Side-chain swaps in a minibinder against a response regulator

The target is a response regulator from Deferribacterales.

Target sequence: MTKDLSSLSILYVEDESVTRMAVTRVLQKRVGNIYPAKDGKEGLSMFLEHRPDMVLTDLQMPVMDGWEMISEIRKVAPAVPIIVISAYEYDNSDRTVSDSIVKPVIKDTLFEKIECCSK

Starting binder sequence: SSAIQKVIELAKKFIKFPDFKDITLLFIRLVEENADLAEKFGSEREKYMRAIKRLLKEYLAVLRWLAQGHLENEEIKRNIKEIKVAIEEVLAQ

Predicted starting complex, target first:
């Protein structure tokens, strides 16, 4: 039932500092490596440097929005699991992302999505 | 202001709880920094006050999210009720 996530690495992109710290700390309890980033530009840079197993990102950010970052990641890693967090239901008919979470984020839902998208 | 200072004092009640400590210290630092900037750069005061209001909303949401793991802790629930009222008073200004 609960999958072992201790070898998984996740890029987590979130522009709100308190939220980014809180979610990072919760993920760190179960996930092997978390790379927090404050925006899409930093997120893309960290992705290229660290090649995490999975991406968890807010869709709307000030510098480079989540969609711009996803587009660039897909150019270099077309199959990497990407889970987006948004205020509204996302239409994934073109399969651009692996899954989505509608705010507010529930801890059980967060880990269920991570487990389903991980190998 | 005294309303913002009241929020800060209520936030300090969360520092003794390990899951809440570091995010609370960050919240307090960011609020105090924006408040100092609002006083120092009066022509941009509204910009910094908007940043404080965003931080207040963000912090309340994070407290509630973290509290999902502490449902039996009556002190945490009471502290959240208290700070919610204080935050809403600032947001109403």
């Amino acid at each position: 039932m609960t999958k072992d996530l201790s070898s998984l690495s996740i890029l987590y992109v979130e522009d709100e500092s308190v939220t980014r710290m809180a979610v990072t700390r919760v993920l760190q309890k179960r996930v092997g490596n978390i790379y927090p980033a404050k925006d899409g530009k930093e997120g893309l840079s960290m992705f290229l440097e660290h090649r995490p197993d999975m991406v968890l990102t807010d869709l709307q950010m000030p510098v480079m929005d989540g969609w711009e970052m996803i587009s660039e990641i897909r150019k270099v890693a077309p199959a990497v699991p990407i889970i987006v967090i948004s205020a509204y239901e996302y239409d994934n008919s073109d399969r651009t992302v692996s899954d989505s979470i509608v705010k507010p984020v529930i801890k059980d839902t967060l880990f269920e999505k991570i487990e389903c998208c991980s190998k | 202001s005294s309303a913002i200072q009241k929020v800060i004092e209520l936030a300090k009640k969360f520092i003794k709880f390990p899951d809440f400590k570091d995010i609370t210290l960050l919240f307090i630092r960011l609020v105090e920094e924006n408040a100092d900037l609002a006083e120092k750069f009066g022509s941009e005061r509204e910009k910094y006050m908007r940043a404080i209001k965003r931080l207040l909303k963000e912090y309340l949401a994070v407290l509630r999210w973290l509290a999902q793991g502490h449902l039996e802790n009556e002190e945490i629930k009471r502290n959240i009720k208290e700070i919610k009222v204080a935050i809403e008073e600032v947001l109403a200004q």

All structures here are computed, and every gain, loss or lack of change in binding is a prediction, not a measurement.

Q: The starting design is the first parent, the design on which a variant is built and against which it is judged. Its Q68, in helix 3, only grazes the target's V105, I106 and K107. What does Q68Y do?

A: The modelled interaction gets weaker, so Q68 stays. The tyrosine finds no lasting contact with the target. Its rigid ring may fit this spot less easily than a slender, flexible glutamine.

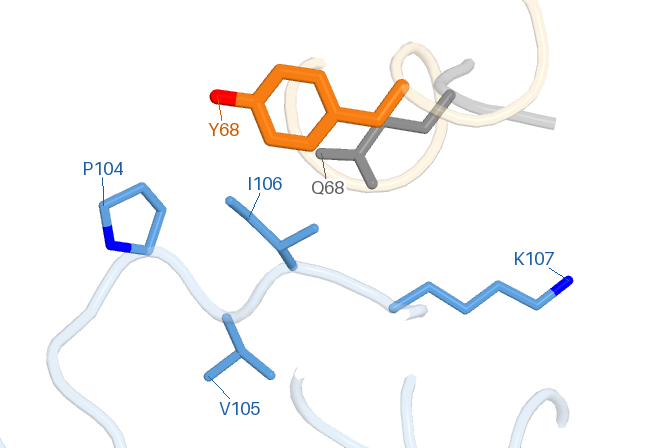
Q68Y beside target P104, V105, I106 and K107, with the old side chain in gray, the new one in orange and target residues in blue. Each close-up shows one of several predicted models, with close polar atoms joined by dashes; a bond that most other predictions lack is treated as absent in the text.

Q: Binder L26, in helix 2, lies against the target's S17, V18 and M21. How does L26E fare?

A: The modelled interaction is about as strong as before, and the parent is kept. The glutamate still rests on M21 and hydrogen bonds to S17, which may offset the packing lost at V18.

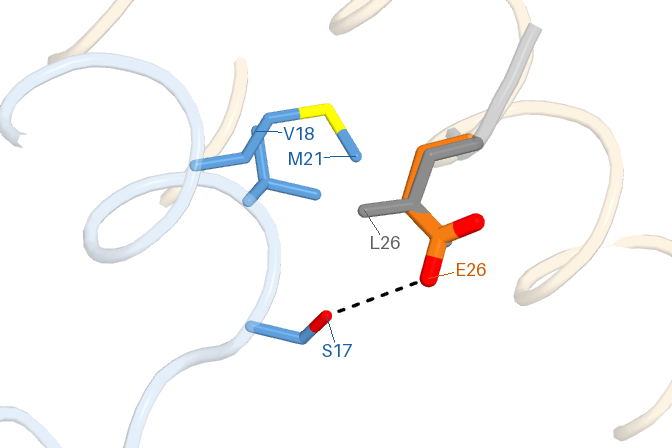
L26E with target S17, V18 and M21.

Q: Binder L56, in helix 3, has no regular contact with the target. What follows from L56A?

A: Predicted binding hardly changes, and the swap is not adopted. Alanine makes no lasting contact either, and the binder seems to tolerate the smaller side chain.

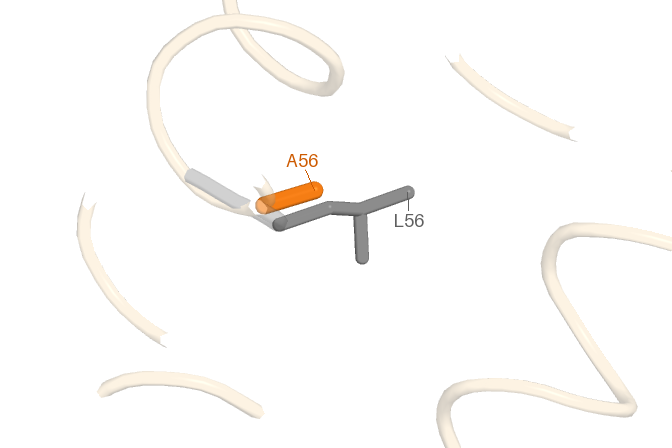
L56A, with no target residue near enough to draw.

Q: The parent still has L26 against target S17, V18 and M21. What happens with L26V?

A: This variant has a weaker modelled interaction and is dropped. Valine reaches only M21. Leucine and glutamate both extend to S17, so reach may matter more here than hydrophobicity. Valine also branches next to the backbone, which generally suits a helix less well.

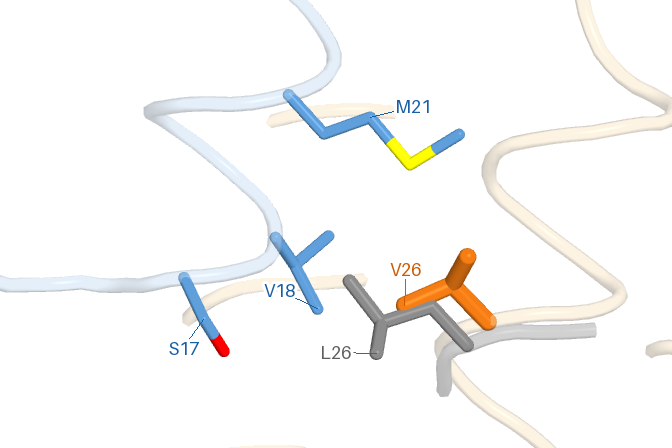
L26V with target S17, V18 and M21.

Q: Binder E58, in helix 3, hydrogen bonds to the backbone of target S17, V18 and T19 and to the T19 side chain. It also leans on V18 and the like-charged E16. What does E58K do?

A: It weakens the modelled interaction, and the parent stands. Lysine touches E16 but loses those hydrogen bonds and comes near the target's positive K103. New contacts from binder L66 and Q68 to target K107 do not make up for it. Target S17 to T19 begin a helix, where free backbone NH groups welcome a carboxylate, and this capping probably outweighs the repulsion from E16.

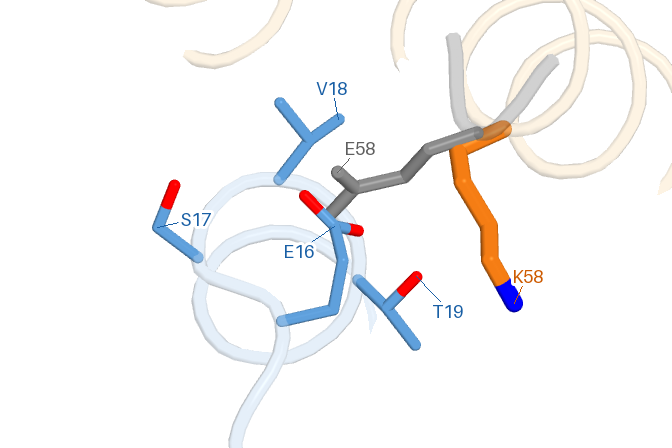
E58K with target E16, S17, V18 and T19.

Q: With binder E58 still bonded to target S17, V18 and T19, beside E16, what comes of E58D?

A: The modelled interaction gets stronger, and this variant becomes the parent. Aspartate makes the same contacts as glutamate, so these alone do not explain the gain. A shorter side chain may give up less freedom when it caps the helix.

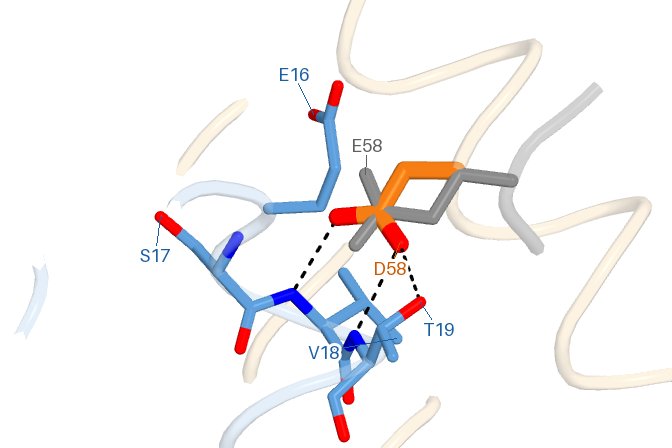
E58D with target E16, S17, V18 and T19.

Q: In this parent, D19 in helix 2 just brushes the target's K29. How does D19E compare?

A: The modelled interaction holds roughly level, so D19 remains. Glutamate reaches toward both K29 and K107 of the target, but apparently touches them too lightly to matter.

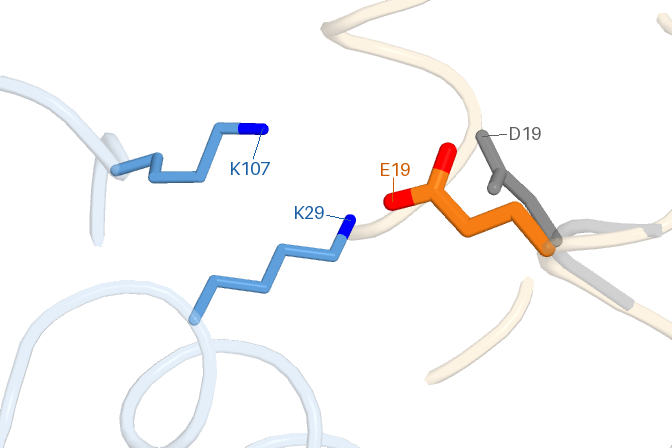
D19E with target K29 and K107.

Q: Binder W65, in helix 3, nestles against target A22, V23, V26 and K107 and hydrogen bonds to the backbone of V105. What is the effect of W65Y?

A: The modelled interaction becomes far weaker, and W65 is retained. The variant cannot be placed reliably on the target, so its contacts are unknown. One possibility is that this largely nonpolar patch offers no partner for a hydroxyl at the tip of the ring.

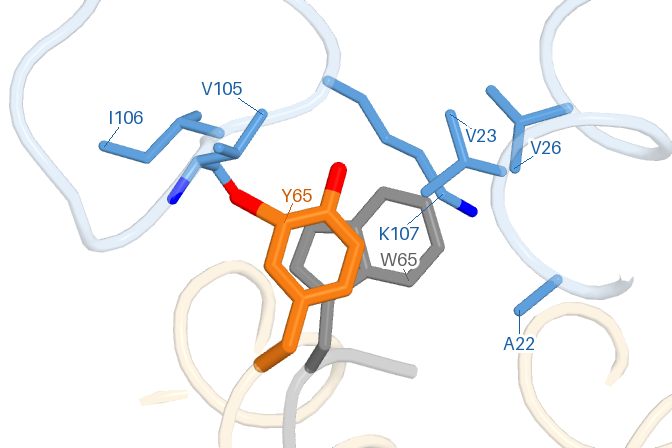
W65Y with target A22, V23, V26, V105, I106 and K107.

Q: Binder F27, in helix 2, makes only glancing contact with target V18. What does F27V bring?

A: A much weaker modelled interaction, so the swap is discarded. Valine does settle against V18, while binder D19 gains a salt bridge to target K29 and binder Q68 meets target I106. However, binder D58 loses its bond to the backbone of target S17. The large ring may support the packing of the binder's own helices and so help position the cap.

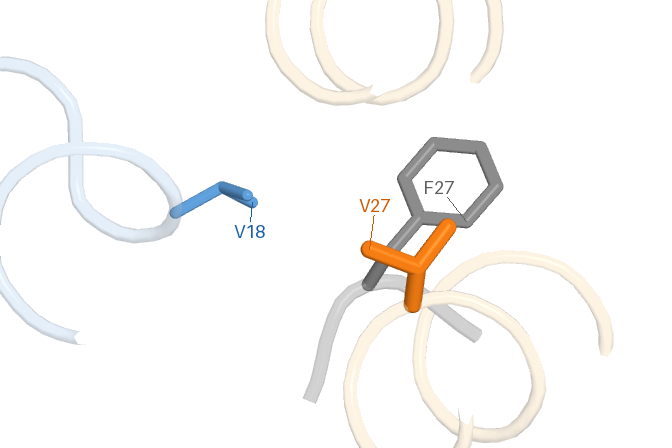
F27V with target V18.

Q: The parent's W65 still covers target A22, V23, V26 and K107 and bonds to the V105 backbone. What about W65D?

A: The modelled interaction weakens sharply, and the parent is unchanged. No dependable bound arrangement emerges. Aspartate is probably too small to cover the patch, and putting a charge among valines is likely to be costly.

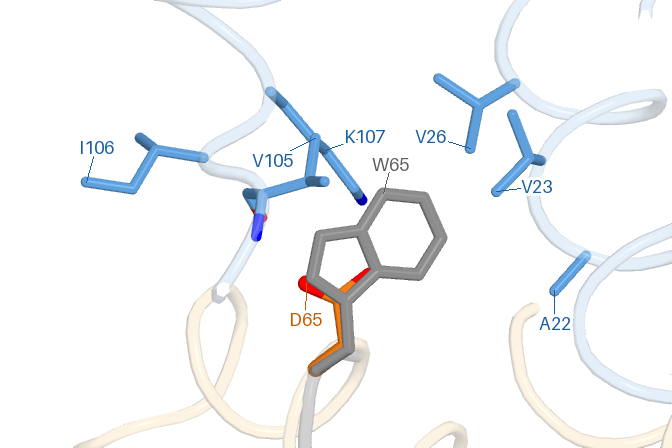
W65D laid onto the parent's pose, with target A22, V23, V26, V105, I106 and K107.

Q: Binder L55, in helix 3, has no persistent contact with the target. How does L55M turn out?

A: The modelled interaction is far weaker, so L55 stays. Methionine has no lasting target contact either, but the interface shifts. Binder R54 loses a salt bridge to target E16, and binder D58 loses its bonds to the backbone of target S17 and V18. Meanwhile, binder D19 pairs with target K29 and binder W65 presses on target V105. The leucine may act indirectly, by holding this part of helix 3 in place.

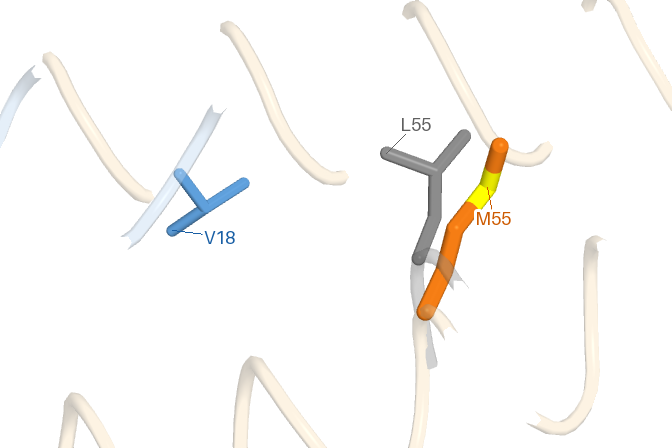
L55M with target V18.

Q: Binder W65 lies on target A22, V23, V26 and K107, with its hydrogen bond to V105. What results from W65F?

A: The swap strengthens the modelled interaction and joins E58D in the new parent. Phenylalanine sits against target V23, V26, V105 and K107. It cannot hydrogen bond to the V105 backbone, but binder Q68 now does, and also touches target I106. Binder D19 gains a salt bridge to target K29. Given the tyrosine and aspartate results, the patch seems to favor an aromatic ring that brings no unpaired polar group.

There are losses too: binder R54 parts from target E16, and binder D58 from the backbone of target S17 and V18. L55M loses the same contacts, so those losses alone are unlikely to explain its result.

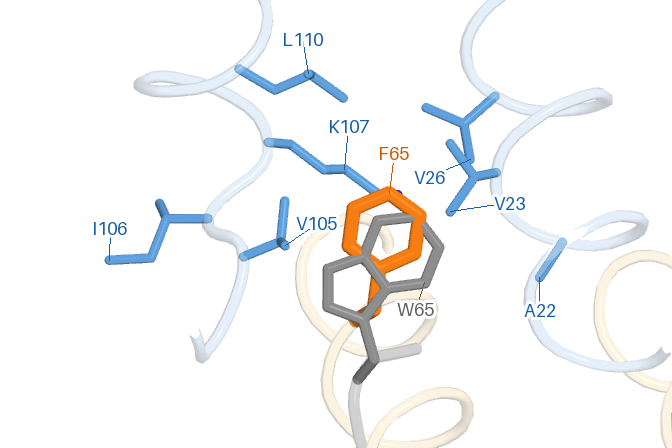
W65F with target A22, V23, V26, V105, I106, K107 and L110.

Q: Binder D22, in helix 2, rests against target R25 and forms a salt bridge with it. What does D22I do?

A: It leaves the modelled interaction about the same, and D22 is kept. Isoleucine only skims target M21 and R25. The salt bridge may be worth little, as is common for charge pairs exposed to water.

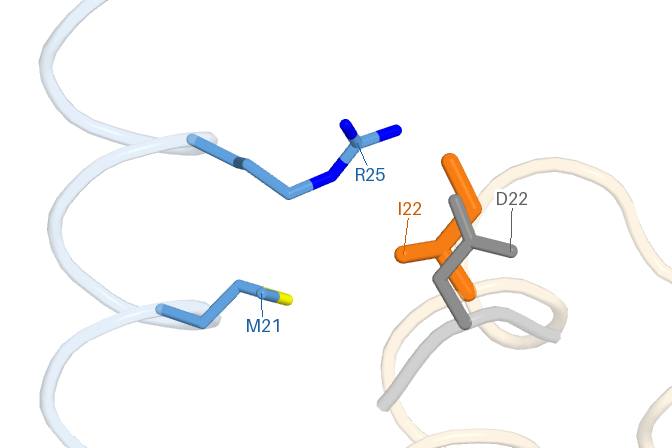
D22I with target M21 and R25.

Q: In the current parent, D19 forms a salt bridge with target K29. How does D19E fare here?

A: The modelled interaction grows stronger, and the swap is carried forward with E58D and W65F. Glutamate forms salt bridges with both K29 and K107 of the target, and the backbone of binder L66 gains a hydrogen bond to K107. The same swap makes little difference in the W65 parent, which suggests that F65 lets the two lysines sit within reach of the longer acid.

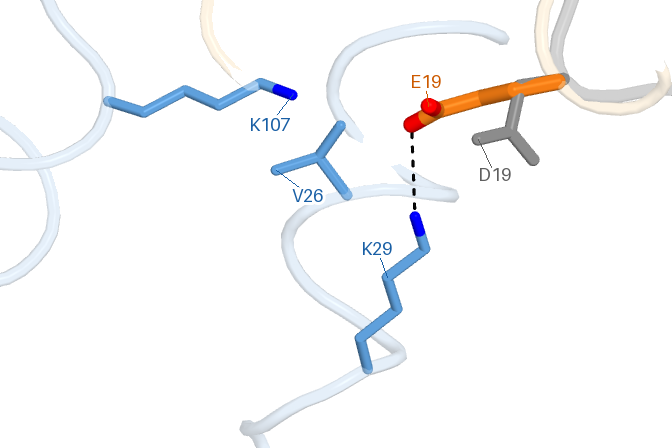
D19E with target V26, K29 and K107.

Q: Binder V85, in helix 4, makes no sustained contact with the target. What happens with V85E?

A: There is little change in the modelled interaction, and the parent stays. The glutamate does not engage the target either, so its charge presumably lies too far away to matter.

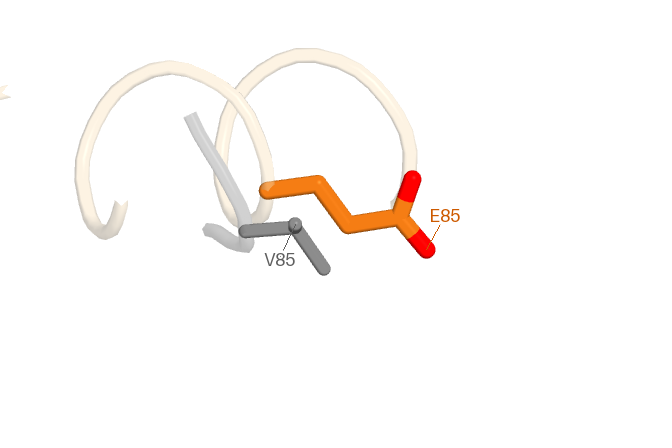
V85E, with no target residue near enough to draw.

Q: Binder A51, in helix 3, also lacks a regular partner on the target. What is the effect of A51K?

A: Predicted binding is essentially unchanged, and the swap is left out. Despite its length and charge, lysine finds no lasting target contact.

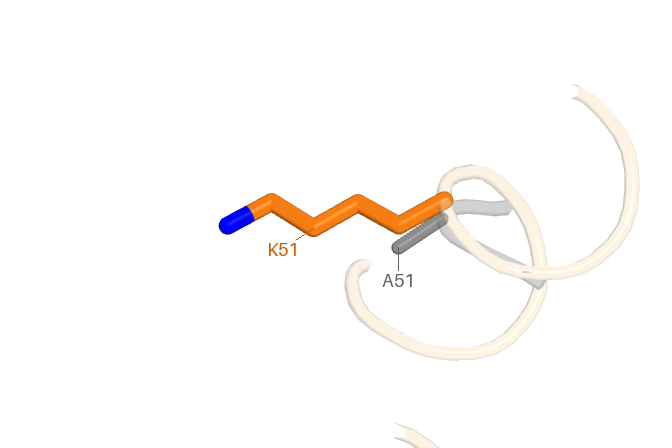
A51K, with no target residue close enough to show.

Q: Binder L66, in helix 3, hydrogen bonds through its backbone to target K107. What does L66H do?

A: The modelled interaction gets much weaker, and L66 is retained. Histidine lies against target A22, and the bond to K107 is gone. Since that bond needs no particular side chain, the polar ring probably disturbs local packing and shifts the backbone.

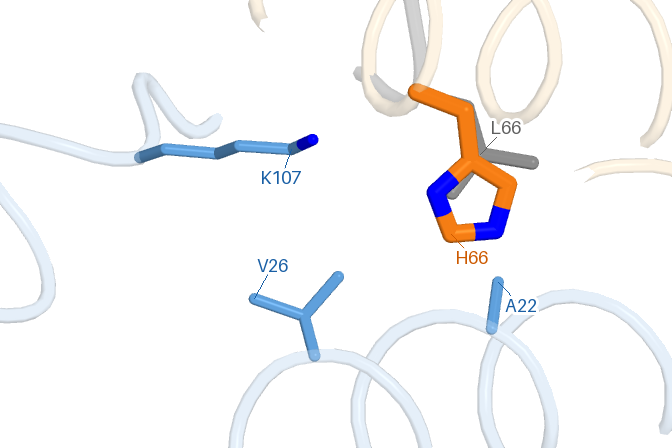
L66H with target A22, V26 and K107.

The best design overall carries D19E, E58D and W65F. Its modelled interaction is far stronger than that of the starting design, and its interface is predicted with confidence.

Final binder sequence: SSAIQKVIELAKKFIKFPEFKDITLLFIRLVEENADLAEKFGSEREKYMRAIKRLLKDYLAVLRFLAQGHLENEEIKRNIKEIKVAIEEVLAQ

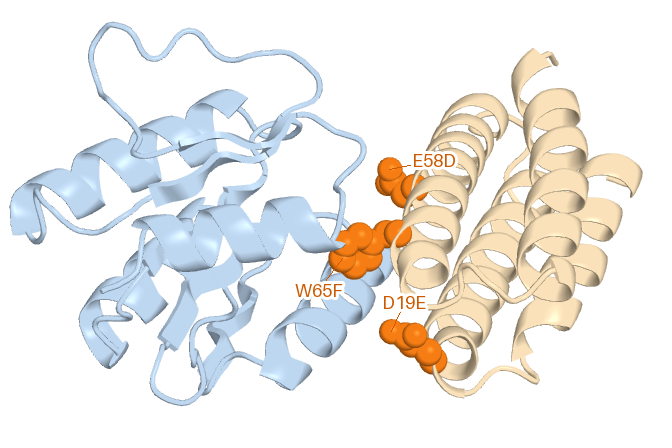
The final complex, with the target in pale blue, the binder in pale orange and the side chains changed by D19E, E58D and W65F as orange spheres.

For this target, the predictions favor a nonpolar center flanked by acids. At binder position 65, phenylalanine does best against target V23, V26, V105 and K107, tryptophan is workable, and tyrosine and aspartate do very poorly. Binder I23 and V62, neither of them varied, extend the nonpolar contact along the target helix around A22. Binder position 26 appears to need the reach of leucine or glutamate, which valine lacks.

On one flank, the predictions favor an acid over lysine at binder position 58, with aspartate best. Helix capping is a plausible reason, although in the final model D58 has steady contact only with target E16. On the other flank, they favor glutamate at binder position 19 to bridge target K29 and K107, a benefit seen only once F65 is present. Nearby, binder Q68 ends up hydrogen bonding to the backbone of target V105 and K107, and tyrosine is a poorer choice there in the starting design. The salt bridge from binder D22 to target R25 appears dispensable.

The predictions also favor keeping binder F27, L55 and L66, where the swaps tried are very costly even though these side chains make little or no contact with the target. Binder positions 51, 56 and 85 tolerate the swaps tried but gain nothing from them.